# Nanobody variants against a Bacteroidota HMA domain-containing protein

The target is an HMA domain-containing protein from Bacteroidota.

Target sequence: MKNFELMRTILLAMSILFLSANLRAEKTTISFETNAICGMCIDRIEEACYALQGVKNVDVDLEDKTVSVTFNDAKTSEEAIKMAVADAGYVAGNFAPNPISQESLPGCCGGKQGEKSGCSASEGKN

Starting nanobody, numbered sequentially along the chain: QVQLVESGGGLVQAEGSLRLSCLVSGDIFSTGIIGWYRQAPGKQREFVARIDSDDDTAYADSVRGRFTISKDNSKKTLYLQMGSLQPEDTAVYYCRLFGLGPYWGQGTQVTVSS

Computed backbone of the complex, before any changes:
């Protein structure tokens, strides 16, 4: 008699665990601070994020200095996204930019390359 | 060394359709993440769409539902099917392998008249 009630309790607990596992979201949206200041910064941050598998949407808000990323958390992670942005030379929340990458950015993106490689060198013949 | 050659641009009326092609020379087409950017007159370039090695796609909000990105690995060719075109879609369209440096090709001009 007691085995039936114990088995029902185990089955209910297993069902709850199964339902919880099935409720894991495949899409996650994160937001983090950045130091982006211009349209070229948007392009570079978007490219870094979209170079990762599973990134679905990237929004860079220059007024709020915020990057919002929607992604498949089975393919990538918040840490991978922030690292990609930091490796591109930008602040990504608590991730500091890679200093070599940051120095290689154009001056309008906070780098040292403003007069040599400038924003216009990669944008064509302006 | 990888070369990206865009084609298929032209003049089209509003609500019309075009299909852009990008031929990729090199061995990294099927394993890369590849997509499209565009640059309208007087604006910075912007992301349009990309497809990854698992055929997962991402689209800019301004084109979602109107444009379809696809690829043919046997032809090393990336496609952008553009439907319901509007004058604000007028731009030079660029094919891009993601992770490349700041280098861009010549692109293909798309002009949408009203």
């Amino acid at each position: 008699m007691k085995n039936f009630e114990l088995m029902r309790t185990i089955l209910l607990a297993m069902s709850i665990l199964f339902l919880s596992a099935n409720l894991r979201a495949e899409k996650t949206t994160i937001s983090f601070e950045t130091n982006a200041i211009c349209g070229m910064c948007i392009d570079r941050i978007e490219e870094a994020c979209y170079a990762l598998q599973g990134v679905k949407n990237v929004d860079v808000d220059l007024e709020d200095k915020t990057v919002s990323v929607t992604f498949n958390d089975a393919k990538t992670s918040e840490e991978a996204i922030k690292m990609a942005v930091a490796d591109a030379g930008y602040v990504a929340g608590n991730f500091a930019p890679n200093p070599i990458s940051q120095e290689s950015l154009p001056g309008c993106c906070g780098g040292k390359q403003g007069e040599k490689s400038g924003c216009s060198a990669s944008e064509g013949k302006n | 060394q990888v070369q990206l050659v865009e084609s298929g641009g032209g003049l089209v009326q509003a609500e019309g359709s075009l299909r852009l092609s990008c031929l990729v020379s090199g061995d990294i087409f099927s394993t890369g993440i590849i997509g499209w950017y565009r640059q309208a007159p007087g604006k910075q370039r912007e992301f349009v769409a990309r497809i990854d090695s698992d055929d997962d796609t991402a689209y800019a909000d301004s084109v979602r539902g109107r444009f379809t990105i696809s690829k043919d690995n046997s032809k090393k060719t990336l496609y952008l099917q553009m439907g319901s075109l509007q004058p604000e879609d007028t731009a030079v369209y660029y094919c891009r392998l993601f992770g490349l440096g700041p280098y861009w090709g010549q692109g293909t001009q798309v002009t949408v008249s009203s």

All structures and effects on binding described here come from computational prediction, and none has been measured.

## D52E

The binder carrying D52E is predicted to outperform the starting design in binding the target. In CDR2, D52 rests against target Q53 and forms a salt bridge with target K75. E52 keeps both contacts and adds a hydrogen bond to the backbone of target G54, probably thanks to its extra methylene. That gain appears to outweigh the loss of a hydrogen bond from binder S53 to target Q53 and of some packing against target L52 and Y50. This variant becomes the reference, the best design so far, on which mutations are made and judged.

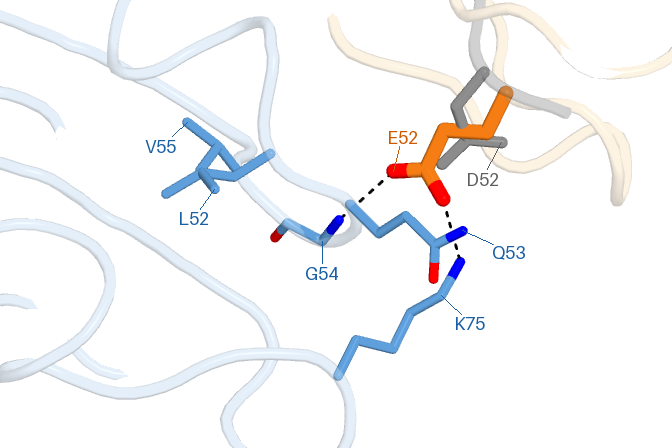
D52E, with the old side chain in gray, the new one in orange, and target L52, Q53, G54, V55 and K75 in blue. Each close-up shows one of several predicted models, with close polar atoms joined by dashes; some don't hold up in repeat predictions, and the text doesn't count them.

## D55G

D55G leaves predicted affinity about where it is. Neither residue at this CDR2 position makes a lasting target contact, which suggests that the carboxylate is dispensable. Binder Q44 loses its contact with target G39 at no evident cost. The reference is unchanged.

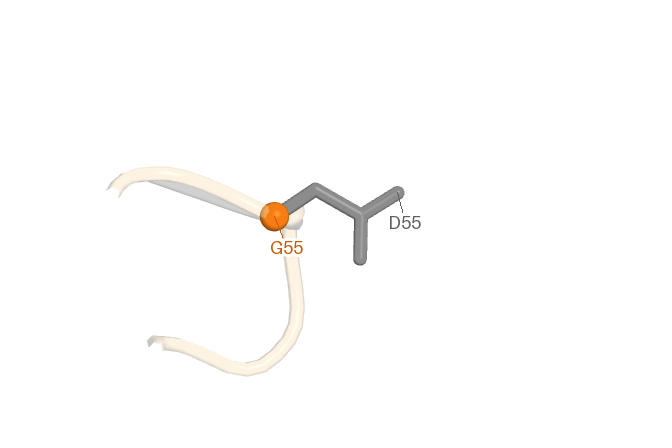
D55G, with no target residue near enough to draw.

## D54Y

Should the binder carry D54Y, its affinity is expected to fall sharply. D54 in CDR2 forms a salt bridge with target K75, whereas the variant cannot be placed reliably on the target. Lost charge and added bulk are both plausible causes. The reference keeps D54.

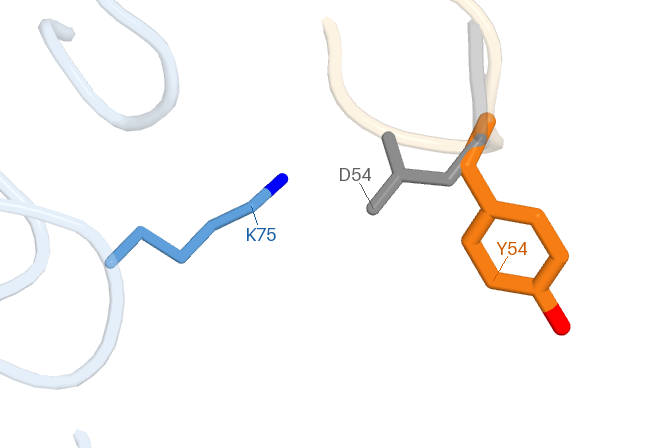
D54Y overlaid on the reference pose, beside target K75.

## D56Y

Consider D56Y, which greatly worsens modelled binding. D56 in CDR2 pairs with two target lysines, K56 and K75. With tyrosine there, no dependable bound structure emerges, perhaps because a neutral ring can replace neither salt bridge. The mutation is dropped.

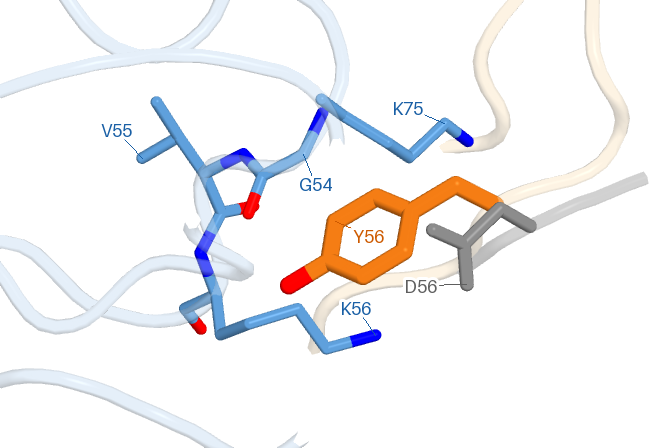
D56Y overlaid on the reference pose, with target G54, V55, K56 and K75.

## G101D

The G101D variant is predicted to bind about as well as the reference. This CDR3 position has no persistent target contact as glycine or as aspartate, so the new charge seems to find no partner. G101 stays.

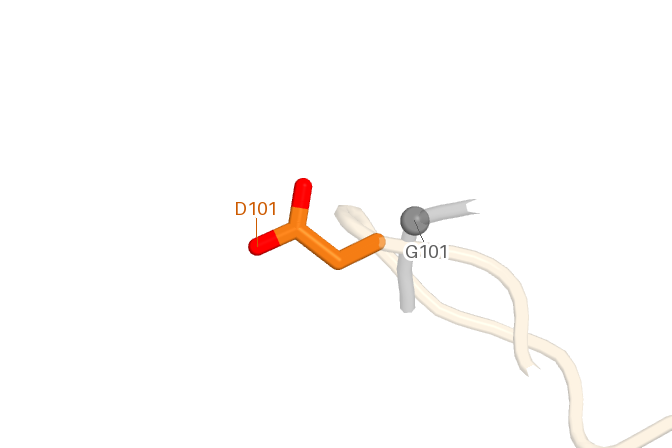
G101D, with no target residue within drawing range.

## R50Q

As for R50Q, computed binding ends up about the same as before. R50 in CDR2 lies against target Y50 and hydrogen bonds to the target backbone at Y50, L52 and V55. Glutamine retains only the packing and the bond to Y50, suggesting that the other bonds and the positive charge bring little net benefit. The reference keeps R50.

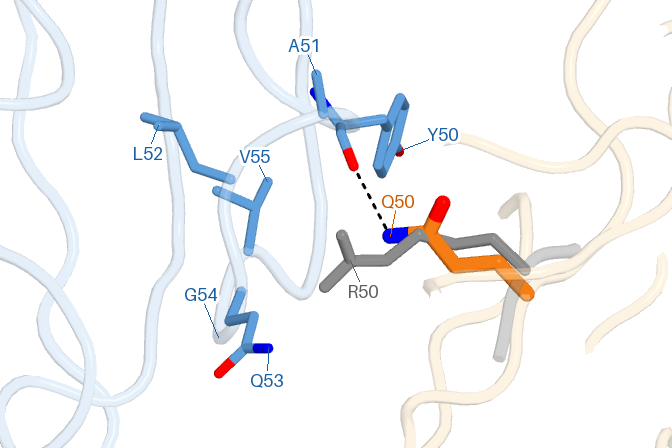
R50Q beside the target stretch from Y50 to V55.

## P102D

With P102D, the binder surpasses the reference in predicted binding. Neither proline nor aspartate at this CDR3 position holds a target contact, and the differences appear elsewhere. Binder I33 regains target L52, and binder Q44 trades target G39 for the helix residues M40 and D43. Binder R50 and F98 both stop packing against target Y50.

Removing proline may let the loop settle differently, but the contacts give no direct explanation. D52E/P102D becomes the reference.

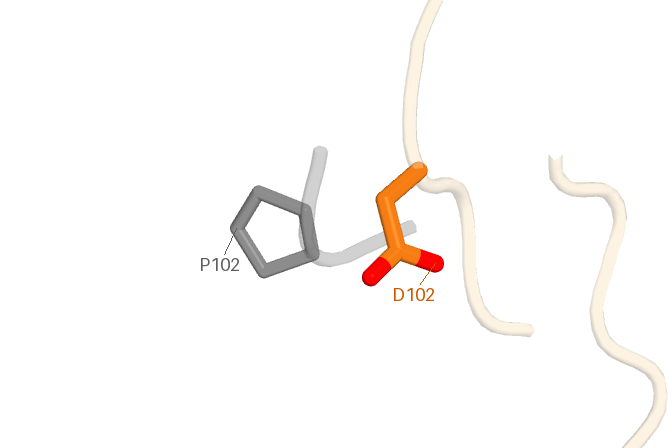
P102D, with the earlier binder overlaid on the new pose and no target residue near enough to draw.

## E52D in the P102D background

Reverting with E52D weakens predicted affinity severely. E52 touches target Q53, the G54 backbone and K75, while the shorter aspartate yields no trustworthy pose. This supports the idea that reach matters as well as charge. The starting design does have a pose with D52, so the penalty may depend on the rest of the binder. E52 is retained.

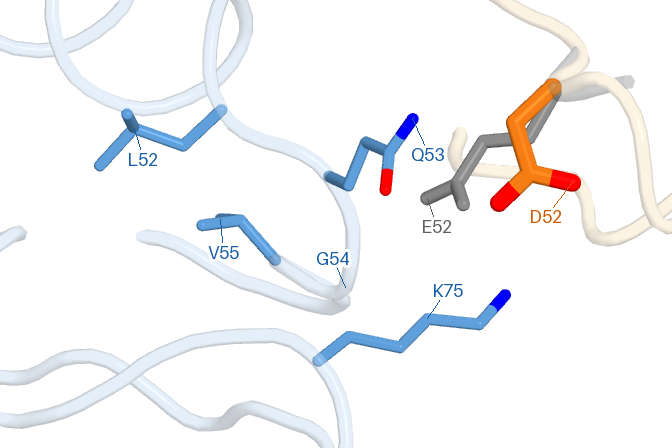
E52D overlaid on the reference pose, with target L52 to V55 and K75.

## R96Q

If the binder carries R96Q, its computed affinity falls. R96 in CDR3 forms a salt bridge with E47 on a target helix, and glutamine makes no stable contact in its place. Binder I33 also lets go of target L52, and binder Q44 of target M40 and D43, although binder F98 regains target Y50. The missing charge pair is the likeliest cause, and R96 stays.

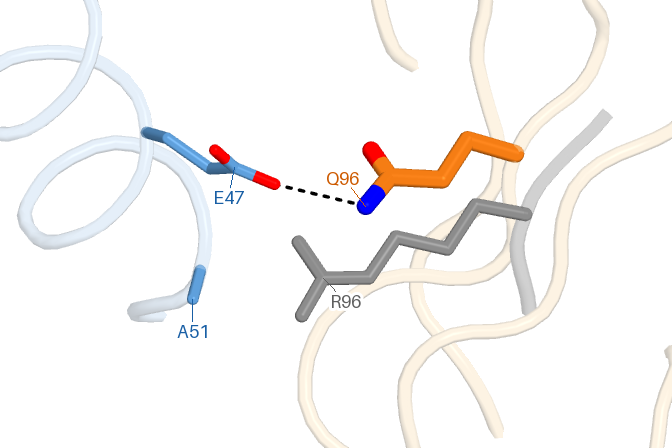
R96Q with target E47 and A51.

## Y59D

Take Y59D, which tends to leave modelled binding alone. Both tyrosine and aspartate at this CDR2 position only graze target Y50, which may be why such different side chains fare alike. The mutation is not carried forward.

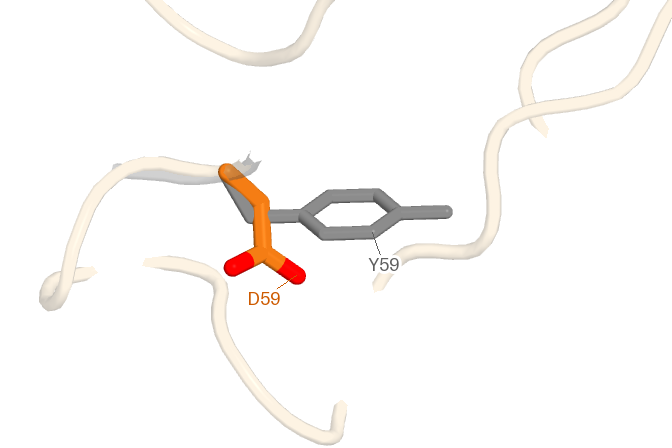
Y59D, with no target residue close enough to appear.

## A58F

The A58F variant is expected to bind far less tightly than the reference. The methyl group of A58 in CDR2 sits against target Y50 and K56. Phenylalanine leaves the complex without a reliable pose, plausibly because its ring does not fit that space. The reference keeps A58.

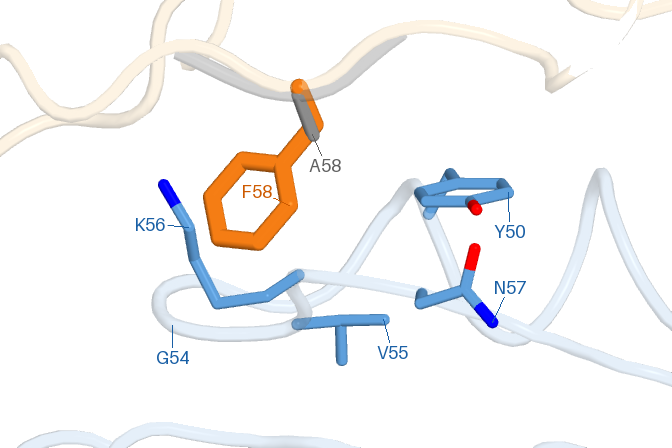
A58F overlaid on the reference pose, with target Y50 and G54 to N57.

## D54S

With D54S, predicted binding ends up much worse. The reference has a salt bridge from D54 to target K75, and the variant has no well-defined placement. Small serine fares as poorly as large tyrosine, which points to the lost negative charge as their shared problem. D54 stays.

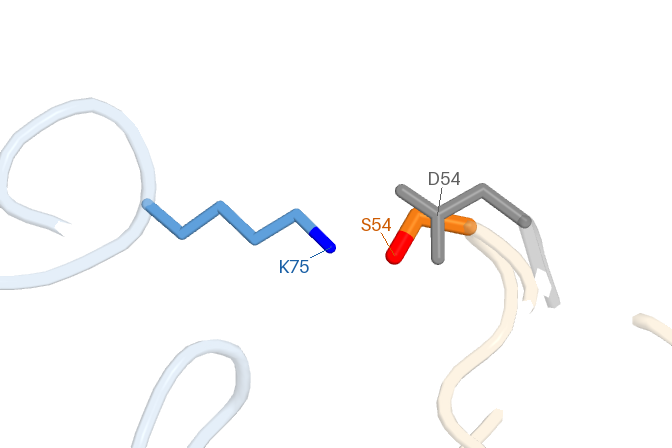
D54S overlaid on the reference pose, beside target K75.

## A58M

The binder carrying A58M falls far short of the reference in modelled binding. Methionine keeps alanine's contact with target K56 but loses target Y50, and the binder shifts position. Binder S53 gains hydrogen bonds to target Q53 and binder F98 meets target Y50, while binder I33 leaves target L52 and binder Q44 leaves target M40 and D43. Together with A58F, this suggests too little room for a large side chain, even a flexible one. The mutation is dropped.

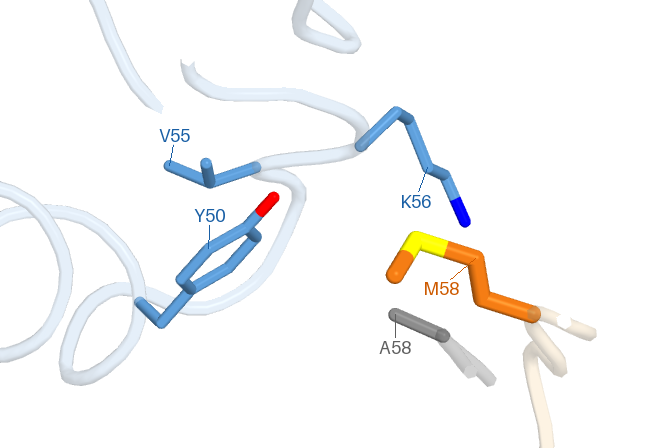
A58M with target Y50, V55 and K56.

## D56E

D56E lowers predicted affinity. Glutamate keeps the salt bridge to target K75 and gains a hydrogen bond to target N72, but loses the bridge to target K56. Since the charge is the same, aspartate's shorter length seems better suited to engaging both lysines. D56 is retained.

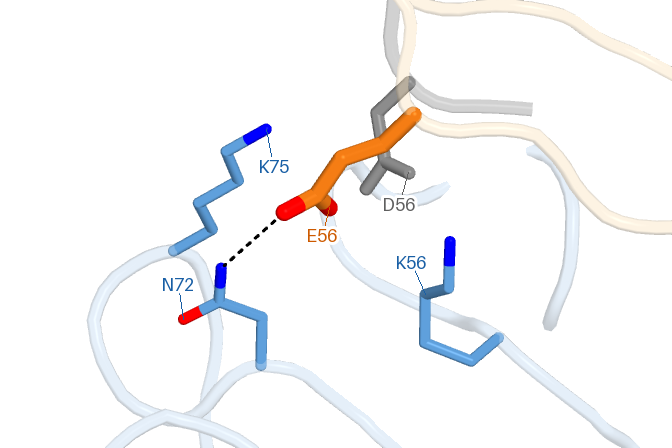
D56E with target K56, N72 and K75.

## T57F

Should the binder carry T57F, its affinity is predicted to drop. This CDR2 residue hydrogen bonds to target K56 through its backbone both before and after, so the contacts do not explain the loss. Threonine may help maintain the local conformation. The reference keeps T57.

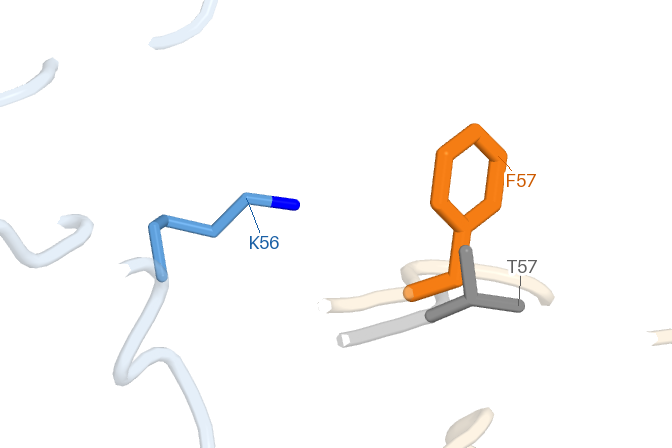
T57F beside target K56.

## F98L

Consider F98L, which improves computed binding. In CDR3, leucine rests against target A51 just as phenylalanine does, and binder Q44 gains a hydrogen bond to target R44. The smaller hydrophobic side chain may let the binder seat better along the target helix. D52E/F98L/P102D becomes the reference.

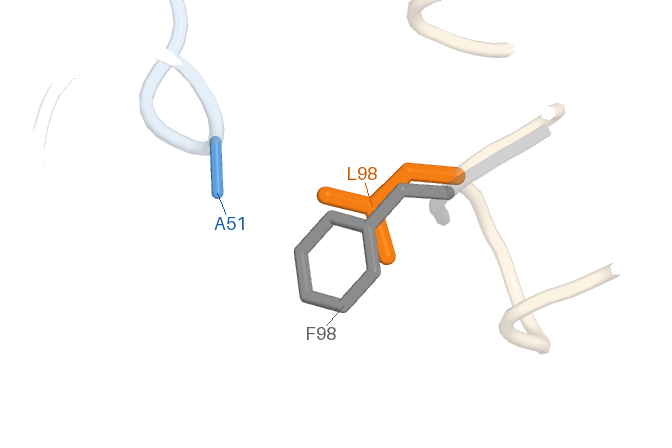
F98L beside target A51.

## E52D in the F98L/P102D background

This E52D variant is predicted to bind much less tightly than the reference. E52 still engages target Q53, the G54 backbone and K75, and aspartate again gives no dependable pose. F98L apparently does not relieve the need for the longer side chain, so E52 stays.

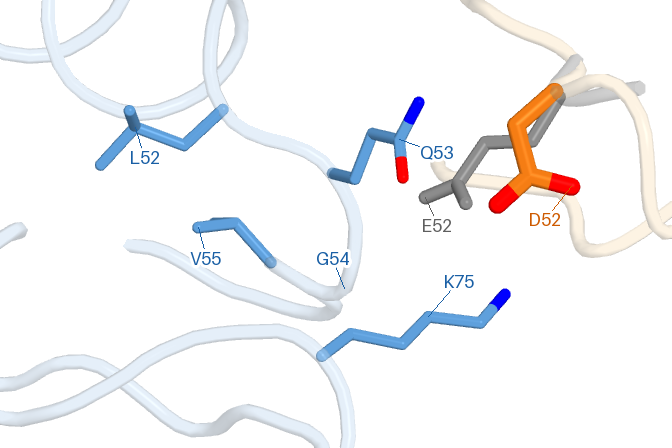
E52D overlaid on the pose of the reference carrying F98L, with target L52 to V55 and K75.

## D52E/F98L/P102D

The best design overall is D52E/F98L/P102D. It is predicted to bind far better than the starting nanobody, and its interface is modelled with confidence.

Final sequence: QVQLVESGGGLVQAEGSLRLSCLVSGDIFSTGIIGWYRQAPGKQREFVARIESDDDTAYADSVRGRFTISKDNSKKTLYLQMGSLQPEDTAVYYCRLLGLGDYWGQGTQVTVSS

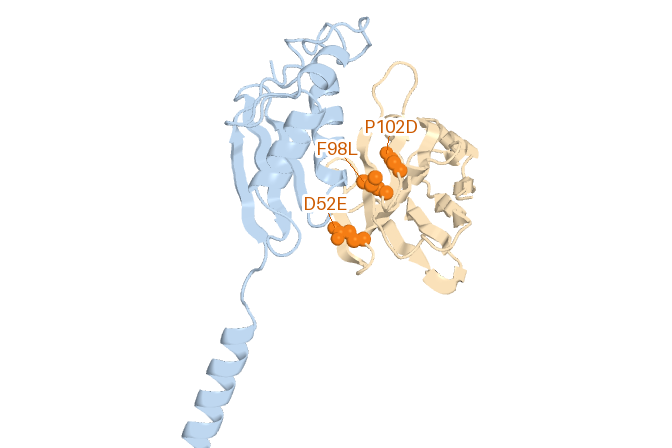
The whole final complex, with the target in pale blue, the binder in pale orange and the side chains that differ from the start as orange spheres.

## What the predictions favor

The predictions favor an acidic CDR2 cluster around target K75, with side chains of particular lengths. On the binder, that means glutamate at 52 to also reach the target G54 backbone, aspartate at 54, and aspartate at 56 to also pair with target K56. Binder position 58 does best as a small alanine against target Y50 and K56, and threonine is preferred to phenylalanine at 57.

In CDR3, they favor arginine at 96 opposite target E47, leucine over phenylalanine at 98 against target A51, and aspartate over proline at 102, apparently for indirect reasons. Binder positions 50, 55, 59 and 101 each tolerate the one mutation tried.

The changes to avoid in the binder are removing the charge at 54, 56 or 96, shortening E52, lengthening D56, and adding bulk at 57 or 58.